Scientist: The target is the beta subunit of a bacterial C-deglycosylation enzyme, or possibly one domain of it: MFDKMMLCDEGFENIVENGETIGFALLARLPYYRGLGLSMIEDIGLTVDGVPVARGDVRFSVRGRSWTLDEMETEYGDRWNFGEKAKVTVLRPGGLTPGAHKVEIAVRMRVSYLPFVPTTKTGRELQLAA

The starting binder is a nanobody: EVQLVESGGGVVQPGGSLRLSCAASGFTLSDYIMYWYRQAAGIERELIASITPGGSIYYVDSVKGRFTISRDNSENTMYLQMNSLRAEDTGLYYCARTKLYLEGGRWVIYPDDEYWGQGTLVTVSS

Folding the sequences together gives this model.
């Protein structure tokens, strides 16, 4: 159930700013049974077509606000709500070619009631429109 | 086919006790981290207790000293003994499973290994 909801079918698109494709975005849901404060999100790792995305190239956006992953670690005033679709943007000049891409997402959360902090990982093929 | 079937819910007065069961089929319960969650109407699910394959146990603070998680591996069943019940314990109680893998020195959860039961209703009414 939750694995099928992490990566959304919609929202996989190149991002254009001032006539230039600066990267691409996807929509993701928190793979957890409740919402979390943003400071509880330790990492959002992406692999596209077998190539890992650098941490510094990831941007997280909800409800019109955006953060780098480092900024999220100290964001105590906002949340990733239960069921909320977050826009995850990758800075990549030229974006991705239209068509199918294999996307893997790994979310690491600090809410461990275990002796360690696990990473929740899933992957699927997404279609990027021209 | 993987199934988790909760039972033992019912109506009880404050201060009373109930014992919930989570019967597992299609997998060996002791190979997984097992959880008890509850959900009151209109709020998010709350983790209340967990037990690891090695027998390590966790409780959320609101139930410590009142609830006891246990399992019987020969019956492939997990239990939640609930004592000193309060009105705020009312809700739908679920069991769930997950599995951890060691991958490149990190603990990883694959959501395909997660399953949730349908729940059993507990009502604590005065």
């Amino acid at each position: 159930m939750f694995d099928k909801m992490m990566l959304c079918d919609e929202g996989f698109e190149n991002i254009v700013e001032n006539g230039e494709t600066i990267g691409f975005a996807l929509l993701a849901r928190l793979p957890y049974y409740r919402g979390l404060g943003l400071s509880m999100i330790e990492d959002i790792g992406l692999t596209v077509d077998g190539v890992p995305v650098a941490r510094g190239d990831v941007r997280f956006s909800v409800r019109g606000r955006s953060w780098t992953l480092d900024e999220m670690e100290t964001e105590y005033g906002d949340r990733w709500n239960f069921g909320e679709k977050a826009k995850v943007t990758v800075l990549r000049p030229g974006g991705l070619t239209p068509g199918a891409h294999k996307v893997e997402i790994a979310v690491r959360m600090r809410v461990s009631y275990l002796p360690f902090v696990p990473t929740t990982k899933t992957g699927r093929e997404l279609q990027l429109a021209a | 086919e993987v199934q988790l079937v909760e039972s033992g819910g019912g109506v009880v007065q404050p201060g009373g006790s109930l014992r919930l069961s989570c019967a597992a089929s299609g997998f060996t319960l002791s190979d997984y981290i097992m959880y008890w969650y509850r959900q009151a109407a209109g709020i998010e699910r709350e983790l209340i207790a967990s037990i690891t394959p090695g027998g390590s146990i966790y409780y959320v603070d609101s139930v410590k000293g009142r609830f006891t998680i246990s399992r019987d591996n020969s019956e492939n069943t997990m239990y939640l003994q609930m004592n000193s019940l309060r009105a705020e314990d009312t809700g739908l109680y679920y069991c769930a499973r997950t599995k951890l893998y060691l991958e490149g020195g990190r603990w990883v959860i694959y959501p395909d290994d997660e399953y949730w039961g349908q729940g059993t209703l507990v009502t604590v009414s005065s």

Where do they meet?

Colleague: Every structure and outcome here comes from computation, with nothing measured. Numbering runs sequentially along each chain, without an antibody scheme. The binder's CDR3 pairs backbone to backbone with the target strand T119 to T122. CDR1, CDR2 and part of CDR3 cover the preceding target loop, which presents Y113, L114 and F116, while framework residues lean on target Y33.

Scientist: The starting design is our incumbent, the one to beat. What does D112->E in CDR3 do?

Colleague: Predicted affinity is essentially unchanged. D112 has no stable partner, whereas the longer glutamate reaches target T122 with a hydrogen bond. That bond may do little more than replace one with water. The incumbent stays.

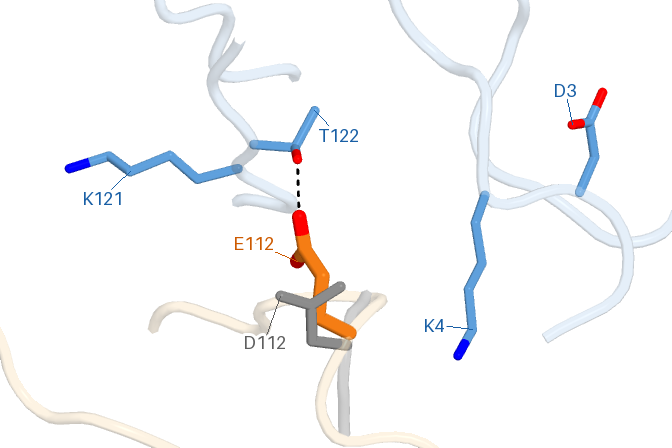
D112->E near target K4 and T122, with the old side chain gray, the new one orange and target residues blue. The close-ups each come from a single predicted structure, whose polar contacts are dashed; the text goes by what most predictions agree on, which may be fewer bonds.

Scientist: And I109->L, also in CDR3?

Colleague: Predicted affinity decreases sharply. I109 rests against target P118, and its backbone hydrogen-bonds to target T119 and K121. With leucine, the binder has no reliable placement. The two side chains are equal in size, so shape probably matters: isoleucine branches next to the backbone, which favors an extended strand.

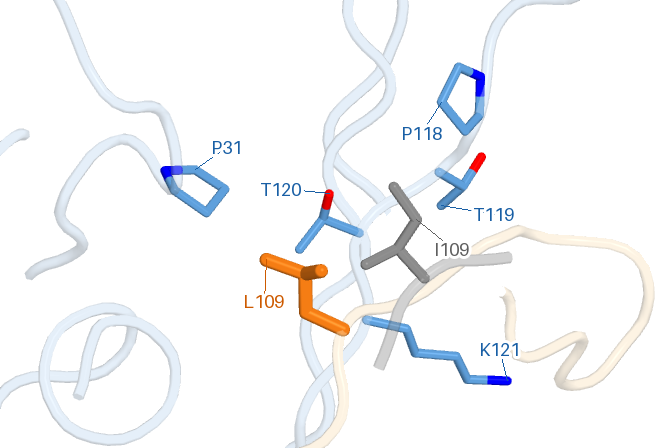
I109->L overlaid on the incumbent's pose, beside target P118 to K121.

Scientist: What about its neighbor, Y110->Q?

Colleague: This substitution is expected to reduce affinity greatly. The tyrosine lies against target K121, and the glutamine variant yields no trustworthy complex. An aromatic ring offers a broad face to lysine's long side chain, which a flexible amide may be unable to match.

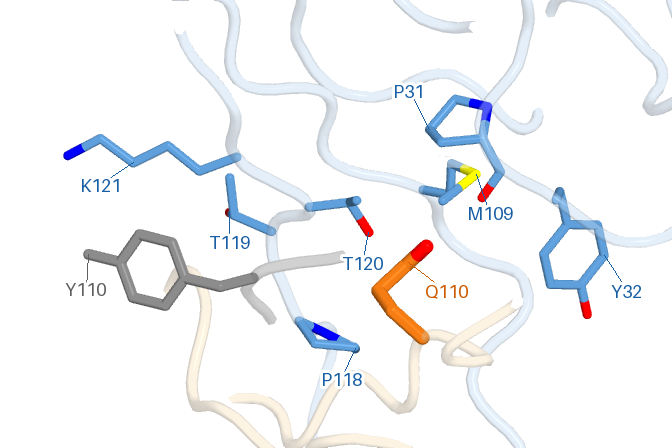
Y110->Q on the incumbent's pose, with target P31, Y32 and K121.

Scientist: And Y110->G at the same position?

Colleague: Again, a large decrease in predicted affinity. Glycine leaves no side chain to meet target K121, and the binding mode becomes uncertain. It could also loosen the loop, but the lost ring is the simplest explanation covering both replacements.

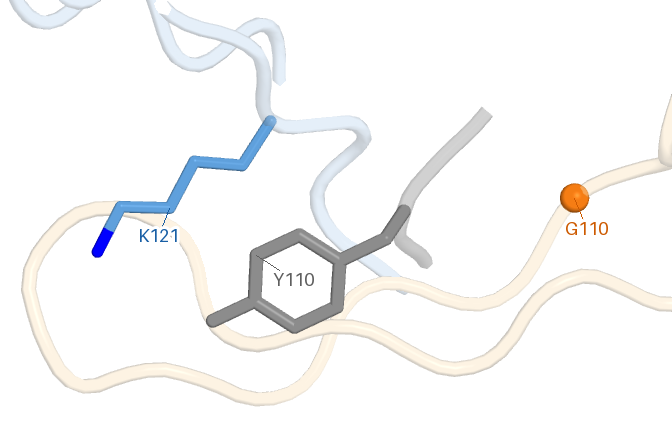
Y110->G on the incumbent's pose, next to target K121.

Scientist: The next step combines W107->L and I109->H in CDR3. How does it fare?

Colleague: Predicted affinity falls steeply. W107 touches target F116 and shares a backbone hydrogen bond with T119, and binder I109 continues that pairing. The variant cannot be placed with confidence. Both substitutions could disturb the paired strand, and their effects can't be separated.

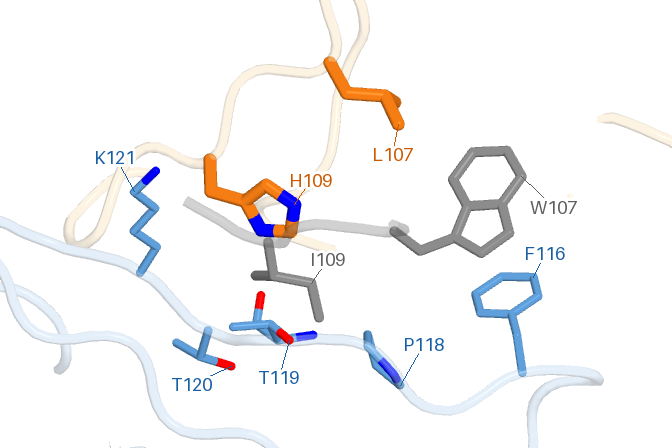
W107->L and I109->H on the incumbent's pose, along target F116 and P118 to K121.

Scientist: Over in CDR1, what comes of I33->R with Y35->H?

Colleague: Together they are expected to reduce affinity severely. Binder I33 contacts target L114 and binder Y35 contacts target Y113, while the variant has no dependable pose. A charge and a smaller, more polar ring plausibly suit this hydrophobic patch poorly, though either could be responsible.

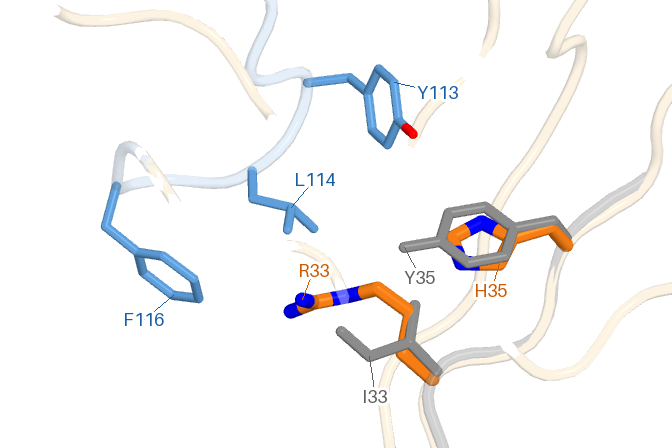
I33->R and Y35->H on the incumbent's pose, facing target Y113, L114 and F116.

Scientist: Back in CDR3, what about E103->D?

Colleague: Predicted affinity decreases a great deal. E103 forms a salt bridge with target K121, and with aspartate no convincing complex emerges. The charge is the same, so the likely issue is reach, aspartate being one carbon shorter.

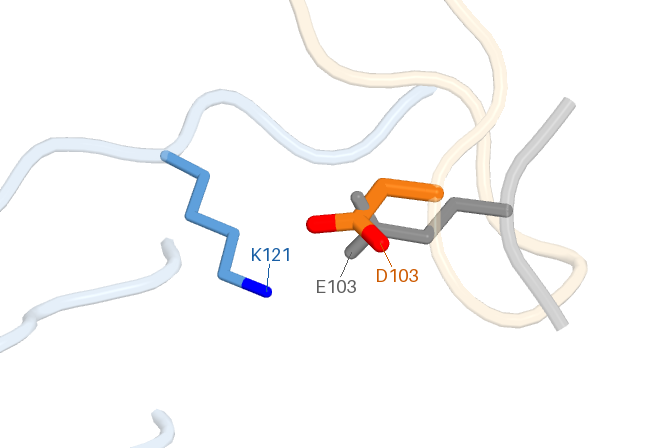
E103->D on the incumbent's pose, with target K121.

Scientist: What happens with W107->M and Y110->D together?

Colleague: The pair brings a large drop in predicted affinity. It removes the rings that meet target F116 and K121, and leaves the binder's position unresolved. Aspartate might seem a natural partner for lysine, but the result fits the earlier losses on replacing Y110. Methionine's share is unknown.

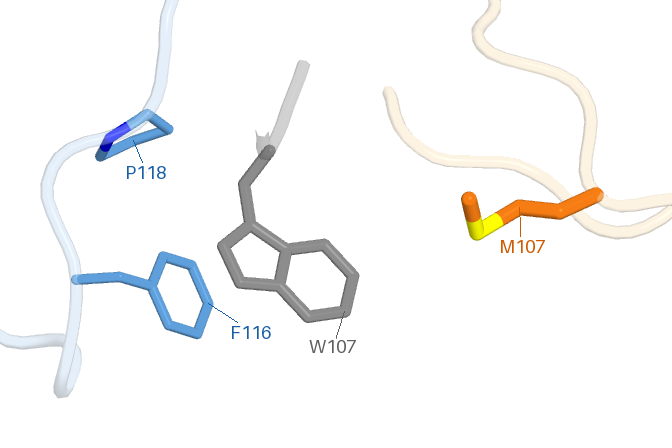
W107->M on the incumbent's pose, near target F116 and P118.

Scientist: And P111->L, further along CDR3?

Colleague: Predicted affinity holds about level. Proline contacts target D3, M6 and T120. Leucine keeps M6 and T120, trades D3 for T122, and adds a backbone hydrogen bond with target K121. The position appears to accept either nonpolar side chain, but the incumbent keeps its proline.

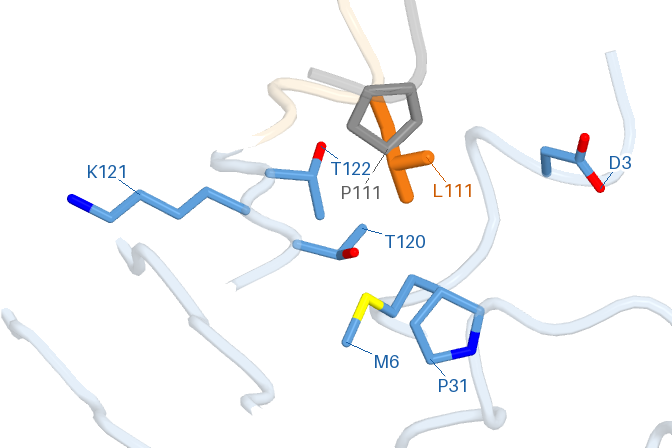
P111->L among target D3, M6 and T120 to T122.

Scientist: How about Y58->D in CDR2 with I109->W in CDR3?

Colleague: Affinity is expected to be far lower. Binder Y58 sits against target Y113 and binder I109 against target P118, and the variant finds no clear docking arrangement. Aspartate gives up an aromatic contact, and tryptophan may crowd the paired strand. Either could account for the loss.

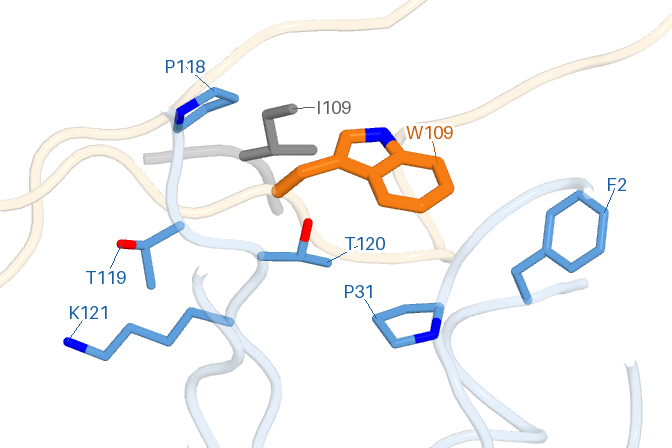
I109->W on the incumbent's pose, with target F2, P31 and P118 to K121.

Scientist: What do V108->P and D112->R do in CDR3?

Colleague: They decrease predicted affinity heavily. V108 touches target K121, D112 has no lasting contact, and the new residues can't be reliably located. Proline may distort the strand, or arginine may be unwelcome near the target's lysines. This step doesn't distinguish the two.

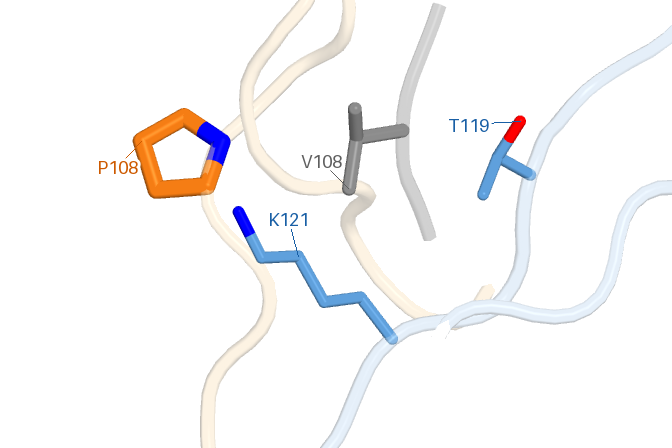
V108->P on the incumbent's pose, beside target T119 and K121.

Scientist: And W107->V alone?

Colleague: That is expected to reduce affinity sharply, so the starting design remains the incumbent. Tryptophan reaches target F116 while its backbone bonds to T119, whereas the valine variant has no well-defined pose. Valine favors strands, but may be too short to reach F116.

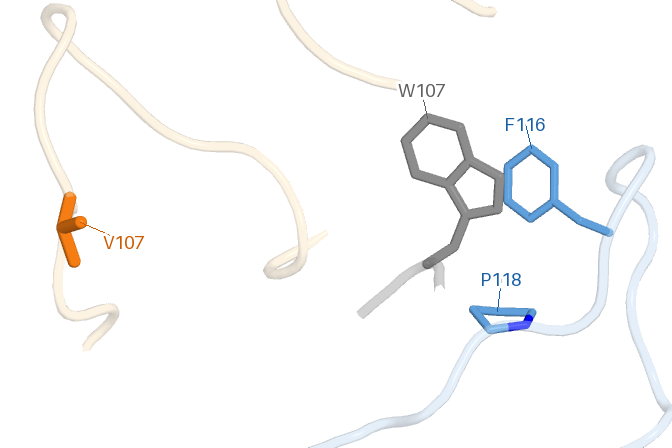
W107->V on the incumbent's pose, by target F116 and P118.

Scientist: What about S50->T in CDR2 with W107->Q?

Colleague: Predicted affinity increases, and this pair becomes the incumbent. S50 has no regular contact, while threonine grazes target Y113 and L114. Q107 retains both the contact with target F116 and the backbone bond to T119, so tryptophan is dispensable, at least alongside T50. Neither substitution can be credited alone.

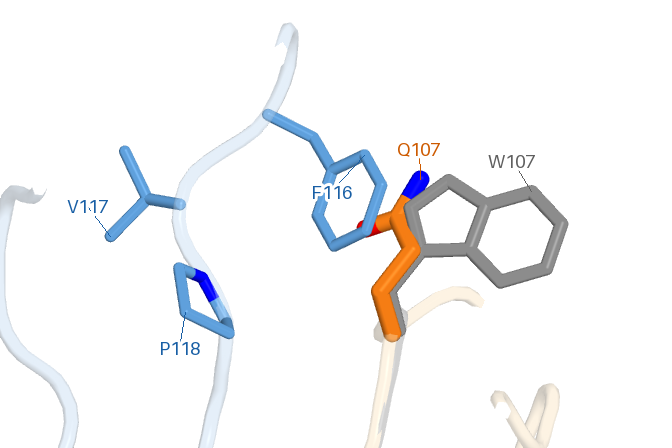
W107->Q with target F116, V117 and P118.

Scientist: From that design, what follows from Q107->H and D112->E?

Colleague: The combination is expected to enhance affinity, and both are carried forward. Histidine preserves the contacts with target F116 and T119. D112 only brushes target K4 and T122 in this background, and glutamate hydrogen-bonds to T122. Since D112->E made no clear difference earlier, histidine may be contributing, but the changed background leaves that unproven.

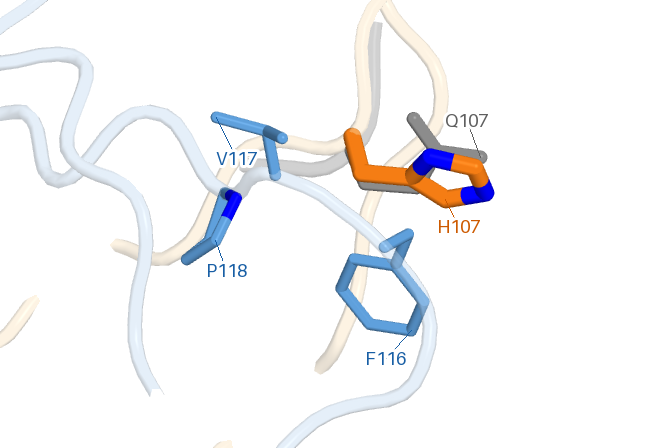
Q107->H beside target F116, V117 and P118.

Scientist: How do I109->T and E114->I, both in CDR3, compare with that incumbent?

Colleague: Predicted affinity is much lower. I109 supplies backbone bonds to target T119 and K121, and binder E114 lies against target M1. The variant has no credible placement. Threonine branches as isoleucine does, but is smaller and polar, which could matter. So could the loss of E114.

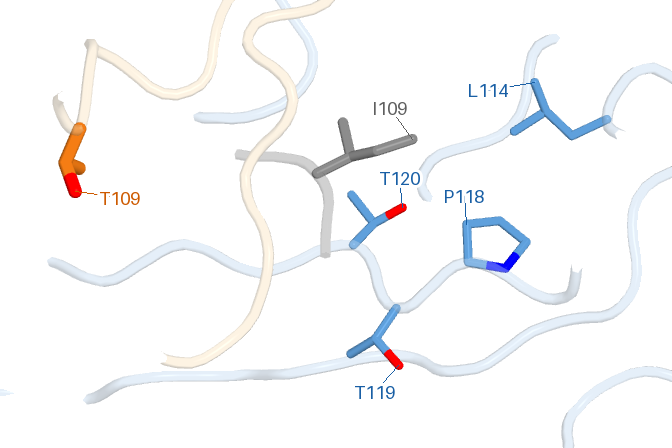
I109->T on the incumbent's pose, near target L114, P118, T119 and T120.

Scientist: And H107->Q with E112->K?

Colleague: A large decrease in predicted affinity follows. H107 meets target F116 and T119, and E112 bonds to target T122, but the variant's pose is indeterminate. It differs from the previous incumbent only in having lysine for aspartate at 112, which points to the lysine. Repulsion from nearby target K4 is a plausible reason.

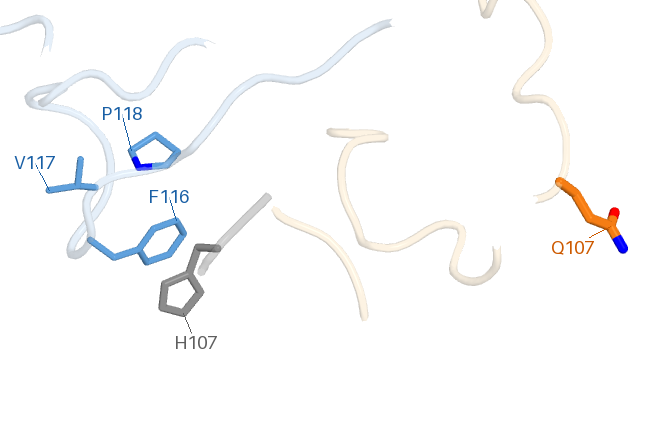
H107->Q on the incumbent's pose, with target F116, V117 and P118.

Scientist: What does T98->Q do, near the beginning of CDR3?

Colleague: It increases predicted affinity and joins the incumbent. Threonine makes no consistent contact, while the longer glutamine just reaches target F2. So light a touch doesn't fully explain the gain.

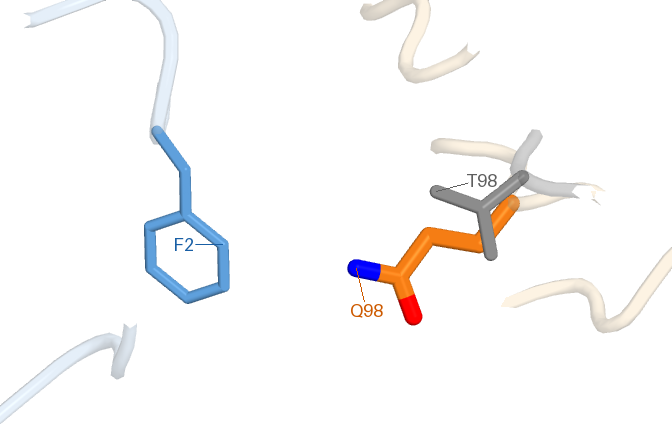
T98->Q near target F2.

Scientist: And I33->Y in the binder's CDR1?

Colleague: Predicted affinity decreases, so isoleucine stays. Tyrosine still contacts target L114, but the interface shifts. Binder Y35 loses target Y113, binder S56 loses target P115, and binder Y58 loses target S112. Meanwhile, framework E44 gains a contact with target R34, a hydrogen bond to the backbone of target G35 and a salt bridge with target R79. The larger ring may tilt the binder off the loop, at a cost those polar contacts don't repay.

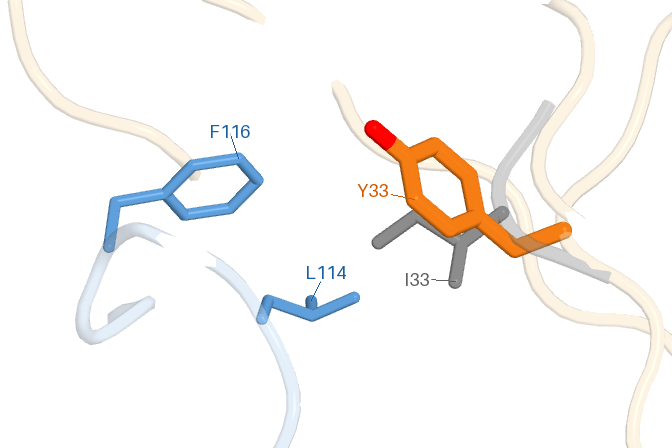
Binder I33->Y with target L114 and F116.

Scientist: Which design ranks highest overall?

Colleague: The one carrying S50->T, T98->Q, W107->H and D112->E. Its predicted affinity is far above that of the start, and its interface is modelled with confidence: EVQLVESGGGVVQPGGSLRLSCAASGFTLSDYIMYWYRQAAGIERELIATITPGGSIYYVDSVKGRFTISRDNSENTMYLQMNSLRAEDTGLYYCARQKLYLEGGRHVIYPEDEYWGQGTLVTVSS

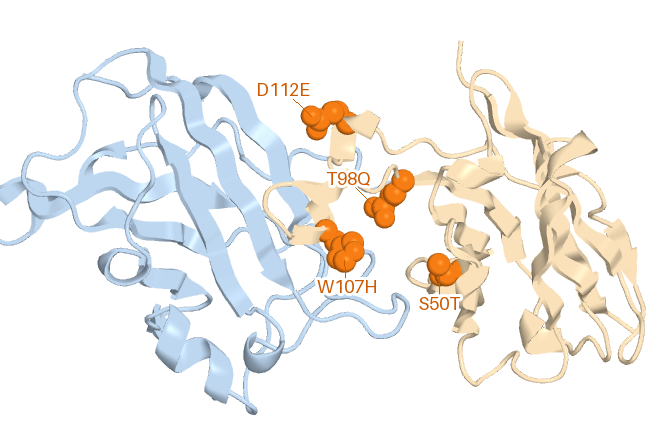
The whole final complex, with the target pale blue, the binder pale orange and side chains that differ from the start as orange spheres.

Scientist: So what does this target want from a binder?

Colleague: The predictions favor a CDR3 that pairs with target T119 and K121 through the backbone of binder positions 107 and 109. They prefer isoleucine at 109, with the ring of Y110 and the long acidic side chain of E103 engaging target K121. Position 107 suits a side chain that reaches target F116, as histidine, glutamine and tryptophan do. Position 111 accepts proline or leucine, 112 suits an acidic residue, and 98 does better with glutamine than threonine. Against target Y113 and L114, the best design keeps the binder's compact, hydrophobic I33 and aromatic Y35 and Y58, though the evidence for those tyrosines comes from paired substitutions.

The predictions argue against valine at 107, a positive charge at 112, a bulky ring at binder position 33 and removing the ring at 110. Even conservative substitutions deserve caution along this strand, since I109->L and E103->D each carry a large predicted cost.